# Reading mutations in a nanobody against a glyoxalase

The target is a glyoxalase from Rhodospirillales.

Target sequence: MRPSQNYKKYGDPKPIKESTVCMEYVRNFHHAAVSVDDVAVGVQWYTDILSASVLYQDETWALLGIGDTRIALVIPGEHPPHLAFEWSGAGEFGPLVTHRDGSASLYVEDPFGNKIELMEPQN

Starting nanobody, numbered sequentially along the chain: QVQLQESGGGLVQPGGSLRLSCAASGLTSGSNLMSWYRQAPGKERELVATTNTDGSWIQYADSVKGRFTISRDNAKNTVSLQMNSLKPEDTAVYYCNLEDYEHHGFDVYWGQGTQVTVSS

Co-folded model of the target and the binder:
Amino acid sequence: MRPSQNYKKYGDPKPIKESTVCMEYVRNFHHAAVSVDDVAVGVQWYTDILSASVLYQDETWALLGIGDTRIALVIPGEHPPHLAFEWSGAGEFGPLVTHRDGSASLYVEDPFGNKIELMEPQN
Amino acid sequence: QVQLQESGGGLVQPGGSLRLSCAASGLTSGSNLMSWYRQAPGKERELVATTNTDGSWIQYADSVKGRFTISRDNAKNTVSLQMNSLKPEDTAVYYCNLEDYEHHGFDVYWGQGTQVTVSS
């Protein structure tokens, strides 16, 4: 989870012109991040109630696998709650923030203030 | 930093088998998710298989269930994909992917890819 300090309101993306040659579009959900007050308590609830697998855990966040999807538990103020998607053409929504591993993403807000991370697929 | 190197691709007849391997270097110890993706010409890259560090969470694409098996050797930081009963539709470049989890979030790494061609 890679919080961005640059949030932009959702704009009107231009329609992507289809091509008959080598057009690659990735539109995949990656994870949801929900707020918890205590990571260990949250992890216990999700593992007990929803049979989650713990993929990662520390004092500020955890990543859980539930079925074929991932749920992050985050402490507000350390990491923002959000939905994250892999999204080809994420840069059409605004400037991407390049992370130290070379990947790029940005946060947008829906009209209600919910944070959405758009992660440009690499390669 | 982390680097991923795939190997084991090649040309194989329908019904045959291949074993792909991906070695990770530069890892700090910790929790990670290692995956295989594939991309055929003109198609989107798609997830094939994924596994967490201790194998307690493993997922397969429906198209490969029962034919492909993901496994890892944590002593060597290596993930493998055993591909059996190969079909022409499995022809693609196969990419290794790693999500490395740590205190500030996670980082995502990709290998360079290895070609698998299933053809008579």
């Amino acid at each position: 989870m890679r919080p961005s300090q640059n949030y932009k309101k959702y704009g009107d993306p231009k329609p992507i012109k289809e091509s008959t040659v080598c057009m690659e579009y990735v539109r995949n959900f990656h994870h949801a991040a929900v707020s918890v007050d205590d990571v260990a308590v949250g992890v216990q609830w999700y593992t007990d109630i929803l049979s989650a697998s713990v993929l990662y855990q520390d004092e500020t966040w955890a990543l859980l696998g539930i079925g074929d999807t991932r749920i992050a538990l985050v402490i507000p103020g350390e990491h923002p709650p959000h939905l994250a998607f892999e999204w080809s053409g994420a840069g059409e929504f605004g400037p991407l923030v390049t992370h130290r591993d070379g990947s790029a993403s940005l946060y947008v807000e829906d009209p209600f203030g919910n944070k959405i991370e758009l992660m440009e697929p690499q390669n | 930093q982390v680097q991923l190197q795939e190997s084991g691709g090649g040309l194989v007849q329908p019904g045959g088998s291949l074993r792909l391997s991906c070695a990770a270097s530069g890892l700090t110890s910790g929790s990670n998710l290692m995956s295989w993706y594939r991309q055929a010409p003109g198609k989107e890259r798609e997830l094939v298989a994924t596994t967490n560090t201790d194998g307690s969470w493993i997922q397969y694409a429906d198209s490969v269930k029962g034919r492909f098996t993901i496994s890892r050797d944590n002593a060597k930081n290596t993930v493998s994909l055993q591909m059996n009963s190969l079909k022409p539709e499995d022809t693609a470049v196969y990419y290794c992917n790693l999500e490395d989890y740590e205190h500030h979030g996670f980082d995502v790494y990709w290998g360079q890819g290895t070609q698998v061609t299933v053809s008579s």

All structures and outcomes here are computed predictions, with nothing measured in a laboratory.

## Candidate 1: E102N

What is the expected effect of E102N on binding? It is expected to enhance binding, and it becomes the running best.

In the binder's CDR3 loop, Glu102 forms a salt bridge with the target's Arg100. Asn102 replaces this with a hydrogen bond and keeps the backbone hydrogen bonds to target Tyr56 and Trp61. The binder's Ser56 also gains a backbone hydrogen bond to target Ser53. A neutral amide may suit this spot because it costs less to strip of water than a charged group.

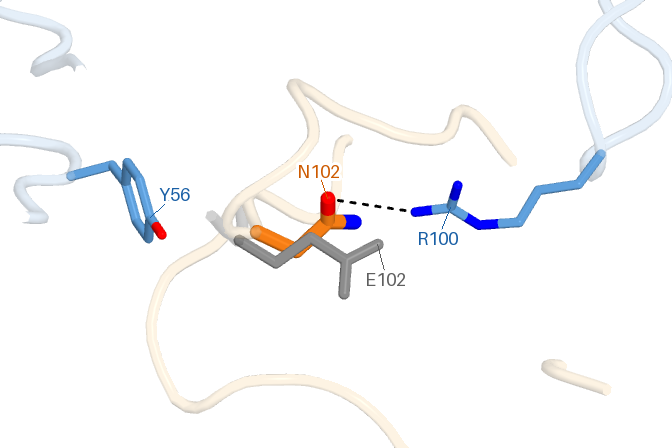
E102N beside target Tyr56 and Arg100, with the old side chain in gray, the new one in orange and target residues in blue. Only one of the repeated predictions is pictured each time, with dashes for its possible hydrogen bonds; a bond that most other predictions lack is treated as absent in the text.

## Candidate 2: S56T+H104N+F106I+V108T

Does S56T+H104N+F106I+V108T affect how the binder binds the target? It seems to: predicted binding improves, and all four mutations are carried forward.

In CDR3, Phe106 lies against target His30, His31 and Met119, whereas the branched Ile106 rests on target Trp61. The binder's Glu99 now packs against His30, though it also nears the like-charged target Glu86. Thr56 in CDR2 and Thr108 in CDR3 keep their backbone bonds to target Ser53 and Asp101 respectively, and Asn104 gives up only glancing contacts. The binder's Tyr101 loses target Trp61, and its Asn102 loses target Tyr56. No single mutation can take the credit.

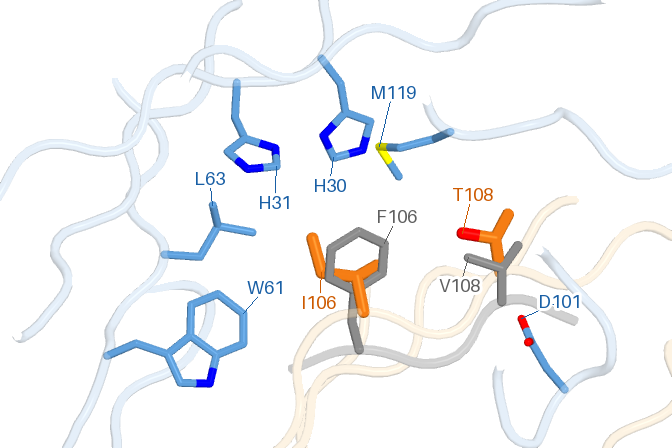
F106I and V108T with target His30, His31, Trp61, Asp101 and Met119.

## Candidate 3: Y101F

Does the Y101F variant gain or lose affinity? It is predicted to lose affinity, so Tyr101 stays.

This CDR3 ring sits on a hydrophobic patch formed by target Leu55, Tyr56 and Leu63. Phenylalanine keeps those contacts and adds target Trp61, but the binder's Thr56 loses its backbone bond to target Ser53. Removing the hydroxyl may subtly reseat the binder, although the local contacts do not explain the loss.

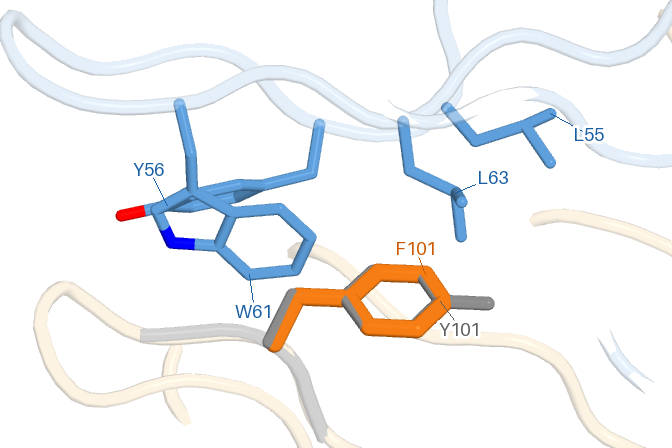
Y101F among target Leu55, Tyr56, Trp61 and Leu63.

## Candidate 4: N32P

Does the N32P variant hold on to the target more tightly? Seemingly not; its modelled grip loosens, and the mutation is dropped.

Neither residue at this CDR1 position makes a lasting contact with the target. However, the neighbouring Ser31 no longer rests on target Tyr56. Proline restricts the backbone, so it probably disturbs the loop shape that positions Ser31.

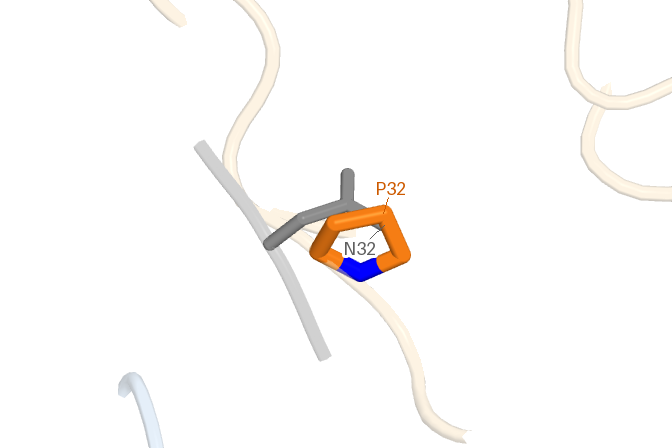
N32P in the binder, with no target residue close enough to be drawn.

## Candidate 5: G105Y

Is the binder improved by G105Y? It appears not; predicted binding worsens, and Gly105 is retained.

Gly105 in CDR3 only grazes target Trp61, while tyrosine reaches target Pro3 and His99. The added packing brings no overall benefit, perhaps because the loop needs glycine's small size or backbone freedom here.

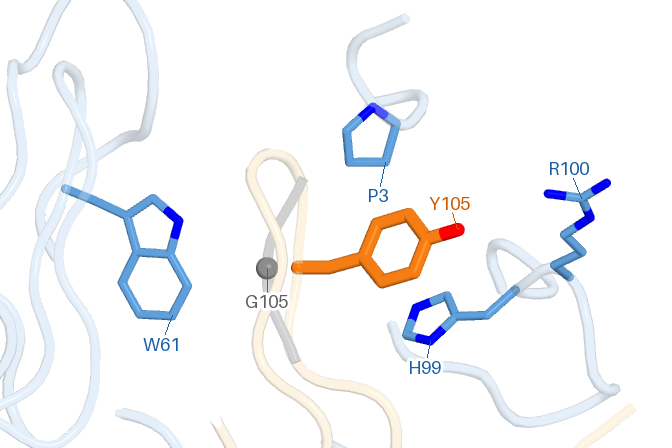
G105Y near target Pro3, Trp61, His99 and Arg100.

## Candidate 6: T56K+I106V+D107P+T108H

Should T56K+I106V+D107P+T108H be avoided? Yes, predicted binding drops sharply, and none of these mutations is kept.

The variant has no reliably modelled position on the target, so its contacts cannot be read. In the running best, Thr56 bonds to target Ser53, Ile106 packs against target Trp61, Asp107 pairs with target Arg100, and Thr108 bonds to target Asp101. Altering three consecutive CDR3 residues, one to proline, may distort the loop, but the cause is not isolated.

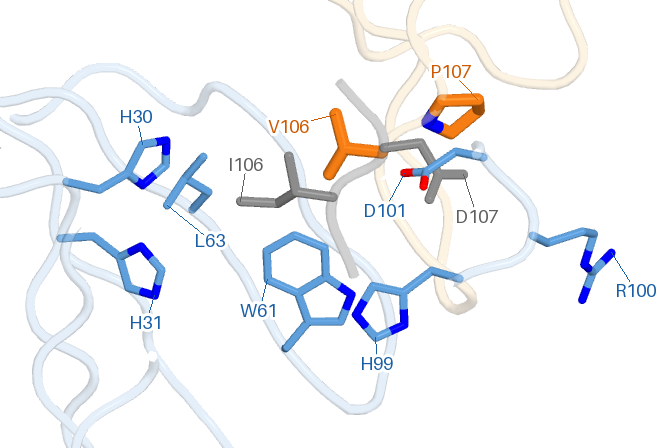
I106V and D107P with target His30, Trp61, Arg100 and Asp101.

## Candidate 7: T108H

What should T108H alone do to binding? It is expected to diminish binding, so Thr108 stays.

Histidine preserves the backbone hydrogen bond to target Asp101 and adds packing against target Met119. Nothing in these contacts accounts for the decline, though a bulky ring may fit this end of CDR3 less comfortably than a compact side chain.

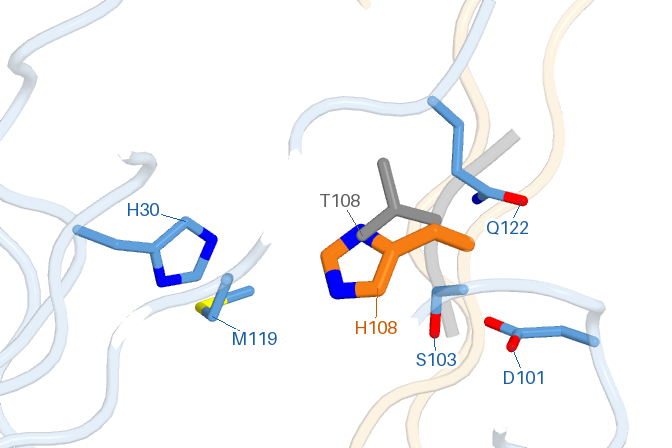
T108H beside target Asp101, Met119 and Gln122.

## Candidate 8: G30S+G55E+H103R+I106P

Does G30S+G55E+H103R+I106P change how well the binder binds? It seems to: modelled binding weakens, and the running best is unchanged.

Binder positions 30 in CDR1 and 55 in CDR2 have no lasting target contact before or after. Arg103 in CDR3 trades histidine's hydrogen bond to target Asp58 for a salt bridge with target Glu59. Pro106 leaves target Trp61 and only brushes target Asp101.

The whole binder shifts: its Leu33 and Tyr101 pick up packing, but its Glu99 loses target His30 and its Trp57 loses target Asp68. Lost anchoring at position 106 is one plausible cause among four simultaneous changes.

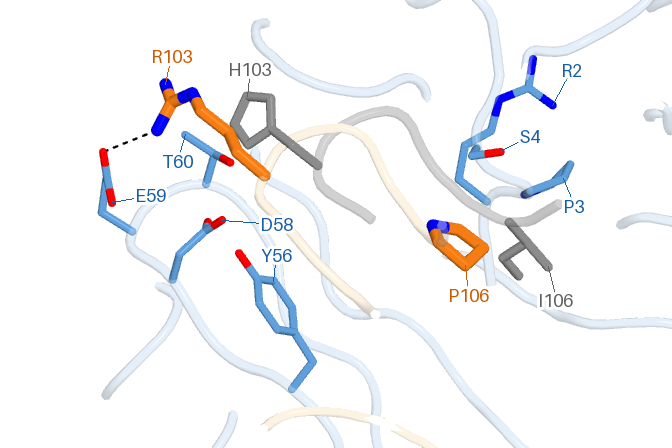
H103R and I106P with target Tyr56, Asp58, Glu59 and Thr60.

## Candidate 9: N102V

Does the N102V variant gain or lose affinity for the target? It loses affinity in the prediction, and Asn102 is kept.

Both residues make the same backbone hydrogen bond to target Trp61, so the contacts offer no explanation. Valine is hydrophobic and branches next to the backbone, which may suit this loop less well than asparagine does.

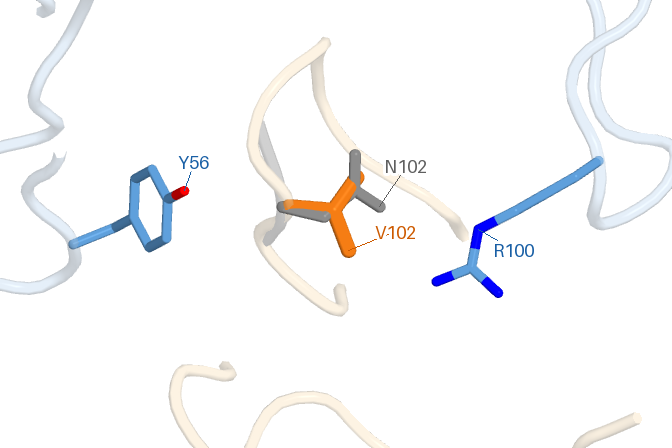
N102V near target Tyr56 and Arg100.

## Candidate 10: I106V

Does the I106V variant grip the target more tightly? Seemingly not; its computed hold loosens, so Ile106 remains.

Valine is just one carbon smaller, yet it loses the packing on target Trp61 and merely skims target Asp101. The binder shifts, and its Glu99 parts from target His30. New contacts from binder Leu33, Tyr101 and Asn102 do not compensate. Isoleucine's extra reach probably helps hold CDR3 in place.

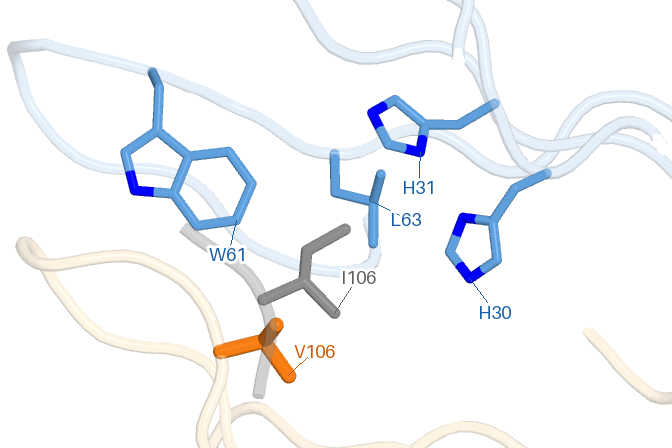
I106V among target His30, His31, Trp61 and Leu63.

## Candidate 11: I106A

Is the binder improved by I106A? It appears not; modelled binding worsens, and the mutation is set aside.

Alanine also loses target Trp61, and the binder's Glu99 again loses both its hydrogen bond and its packing with target His30. Binder Leu33 and Tyr101 gain contacts with target Arg70, without making up the difference. Together with valine, this suggests that position 106 needs enough hydrophobic bulk to reach the target.

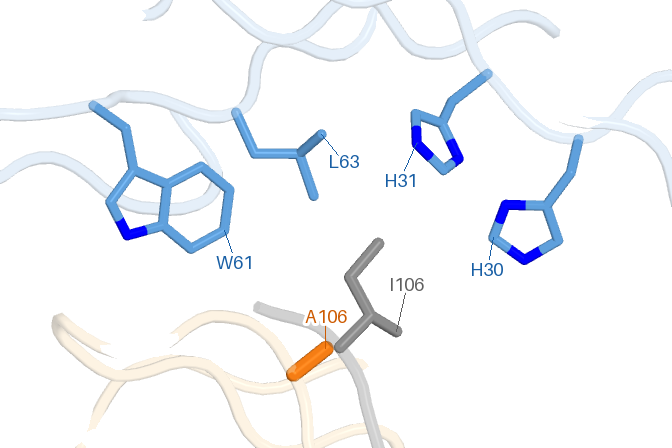
I106A among target His30, His31, Trp61 and Leu63.

## Candidate 12: H103S

Should H103S be avoided? No, it boosts predicted binding and becomes the running best.

His103 in CDR3 hydrogen-bonds to target Asp58, packs against target Thr60, and bonds through its backbone to target Tyr56 and Trp61. Serine keeps only the backbone bond to Tyr56. These losses do not explain the gain, but a small polar side chain may let the loop settle with less strain.

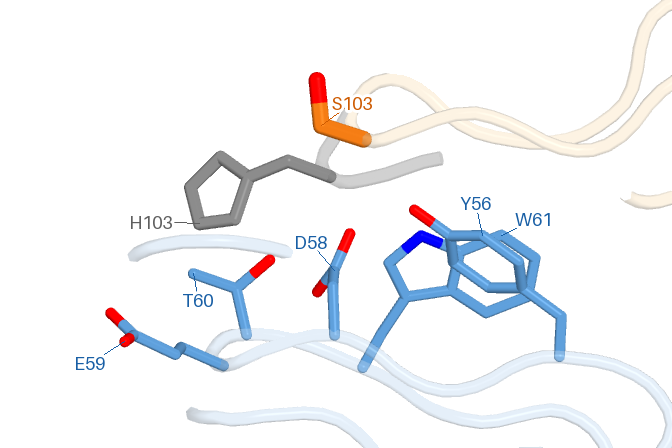
H103S beside target Tyr56, Asp58, Thr60 and Trp61.

## Candidate 13: G30S

What is the expected effect of G30S on its own? It is expected to weaken binding, so Gly30 stays.

Neither residue at this CDR1 position engages the target steadily. Far along the binder's chain, Tyr109 loses its packing on target Gln122 and Asn123, and Trp110 loses target Pro121. Glycine may permit a loop shape that seats the whole binder, though the link is indirect.

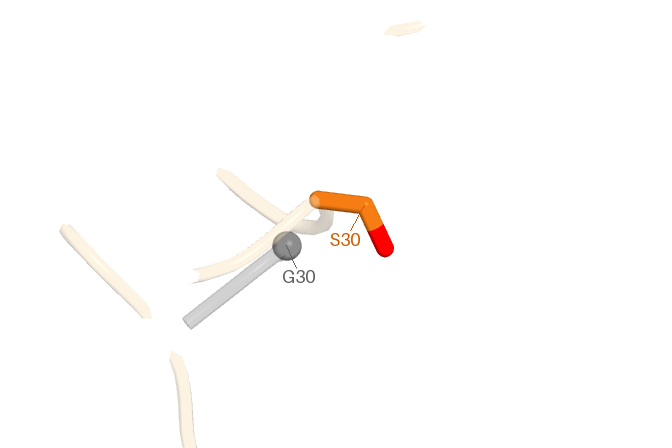
G30S in the binder, with no target residue within drawing range.

## Candidate 14: D107R

Does D107R affect how the binder binds the target? It doesn't appear to: predicted binding stays about the same, and Asp107 is retained.

In the running best, this CDR3 aspartate now packs against target Gln122 and has no salt bridge. Arginine keeps that contact and adds target Ser103. Tolerance of a reversed charge suggests that charge matters little here.

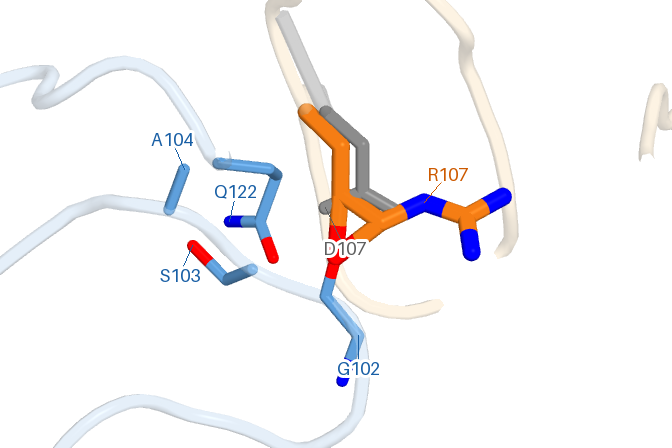
D107R near target Ser103, Ala104 and Gln122.

## Candidate 15: N52D+E99R+G105T+I106V

Does the N52D+E99R+G105T+I106V variant gain or lose affinity? It is predicted to lose a great deal, and it is discarded.

No dependable arrangement of the complex emerges. In the running best, Asn52 in CDR2 lies against target Leu55, Glu99 bonds to target His30, Gly105 grazes target Trp61, and Ile106 packs on target Trp61 and Met119. Placing a charge beside a leucine, or an arginine near target Arg70, could be costly. I106V was already unfavourable alone in an earlier design, but the blame cannot be divided here.

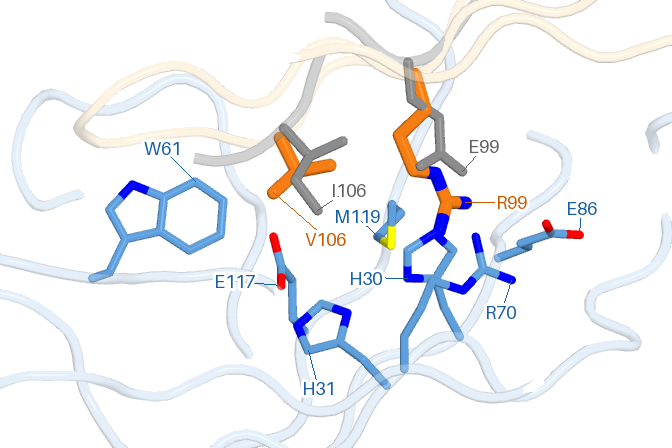
I106V and E99R, with the variant laid onto the earlier design's pose, near target His30, Trp61, Arg70, Glu86 and Met119.

## What this target wants from a binder

The overall best is candidate 12, carrying S56T+E102N+H103S+H104N+F106I+V108T. It is predicted to bind far better than the starting nanobody, with a confidently modelled interface.

Final sequence: QVQLQESGGGLVQPGGSLRLSCAASGLTSGSNLMSWYRQAPGKERELVATTNTDGTWIQYADSVKGRFTISRDNAKNTVSLQMNSLKPEDTAVYYCNLEDYNSNGIDTYWGQGTQVTVSS

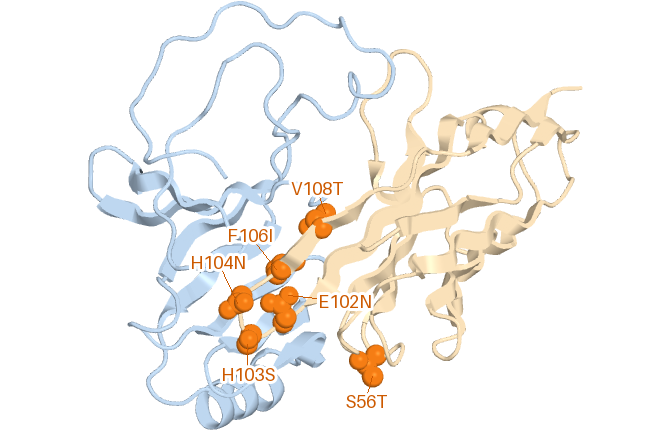
The final complex, with the target in pale blue, the binder in pale orange and the side chains that differ from the start as orange spheres.

The predictions favor two hydrophobic anchors in CDR3: tyrosine at 101 on target Leu55, Tyr56 and Leu63, and isoleucine at 106 on target Trp61 and Met119. Between them, they favor neutral polar residues at 102 and 103, whose backbones bond to target Trp61 and Tyr56, and glycine at 105. The bond from binder Glu99 to target His30 accompanies the better choice at position 106.

In CDR2, Trp57 covers target Ser53, Leu55, Gly65, Asp68 and Arg70, and joins binder Gln59 in bonding to the backbone of target Gly67. These two positions are never varied, so their importance is inferred from contacts alone. Binder residues 107 to 110 line the target's C-terminal tail, where 107 accepts either charge.

The predictions argue against shrinking position 106, removing the hydroxyl at 101, placing valine at 102, or adding rings at 105 or 108. They also favor leaving the binder's Gly30 and Asn32 alone, since even residues with no steady target contact can influence the fit.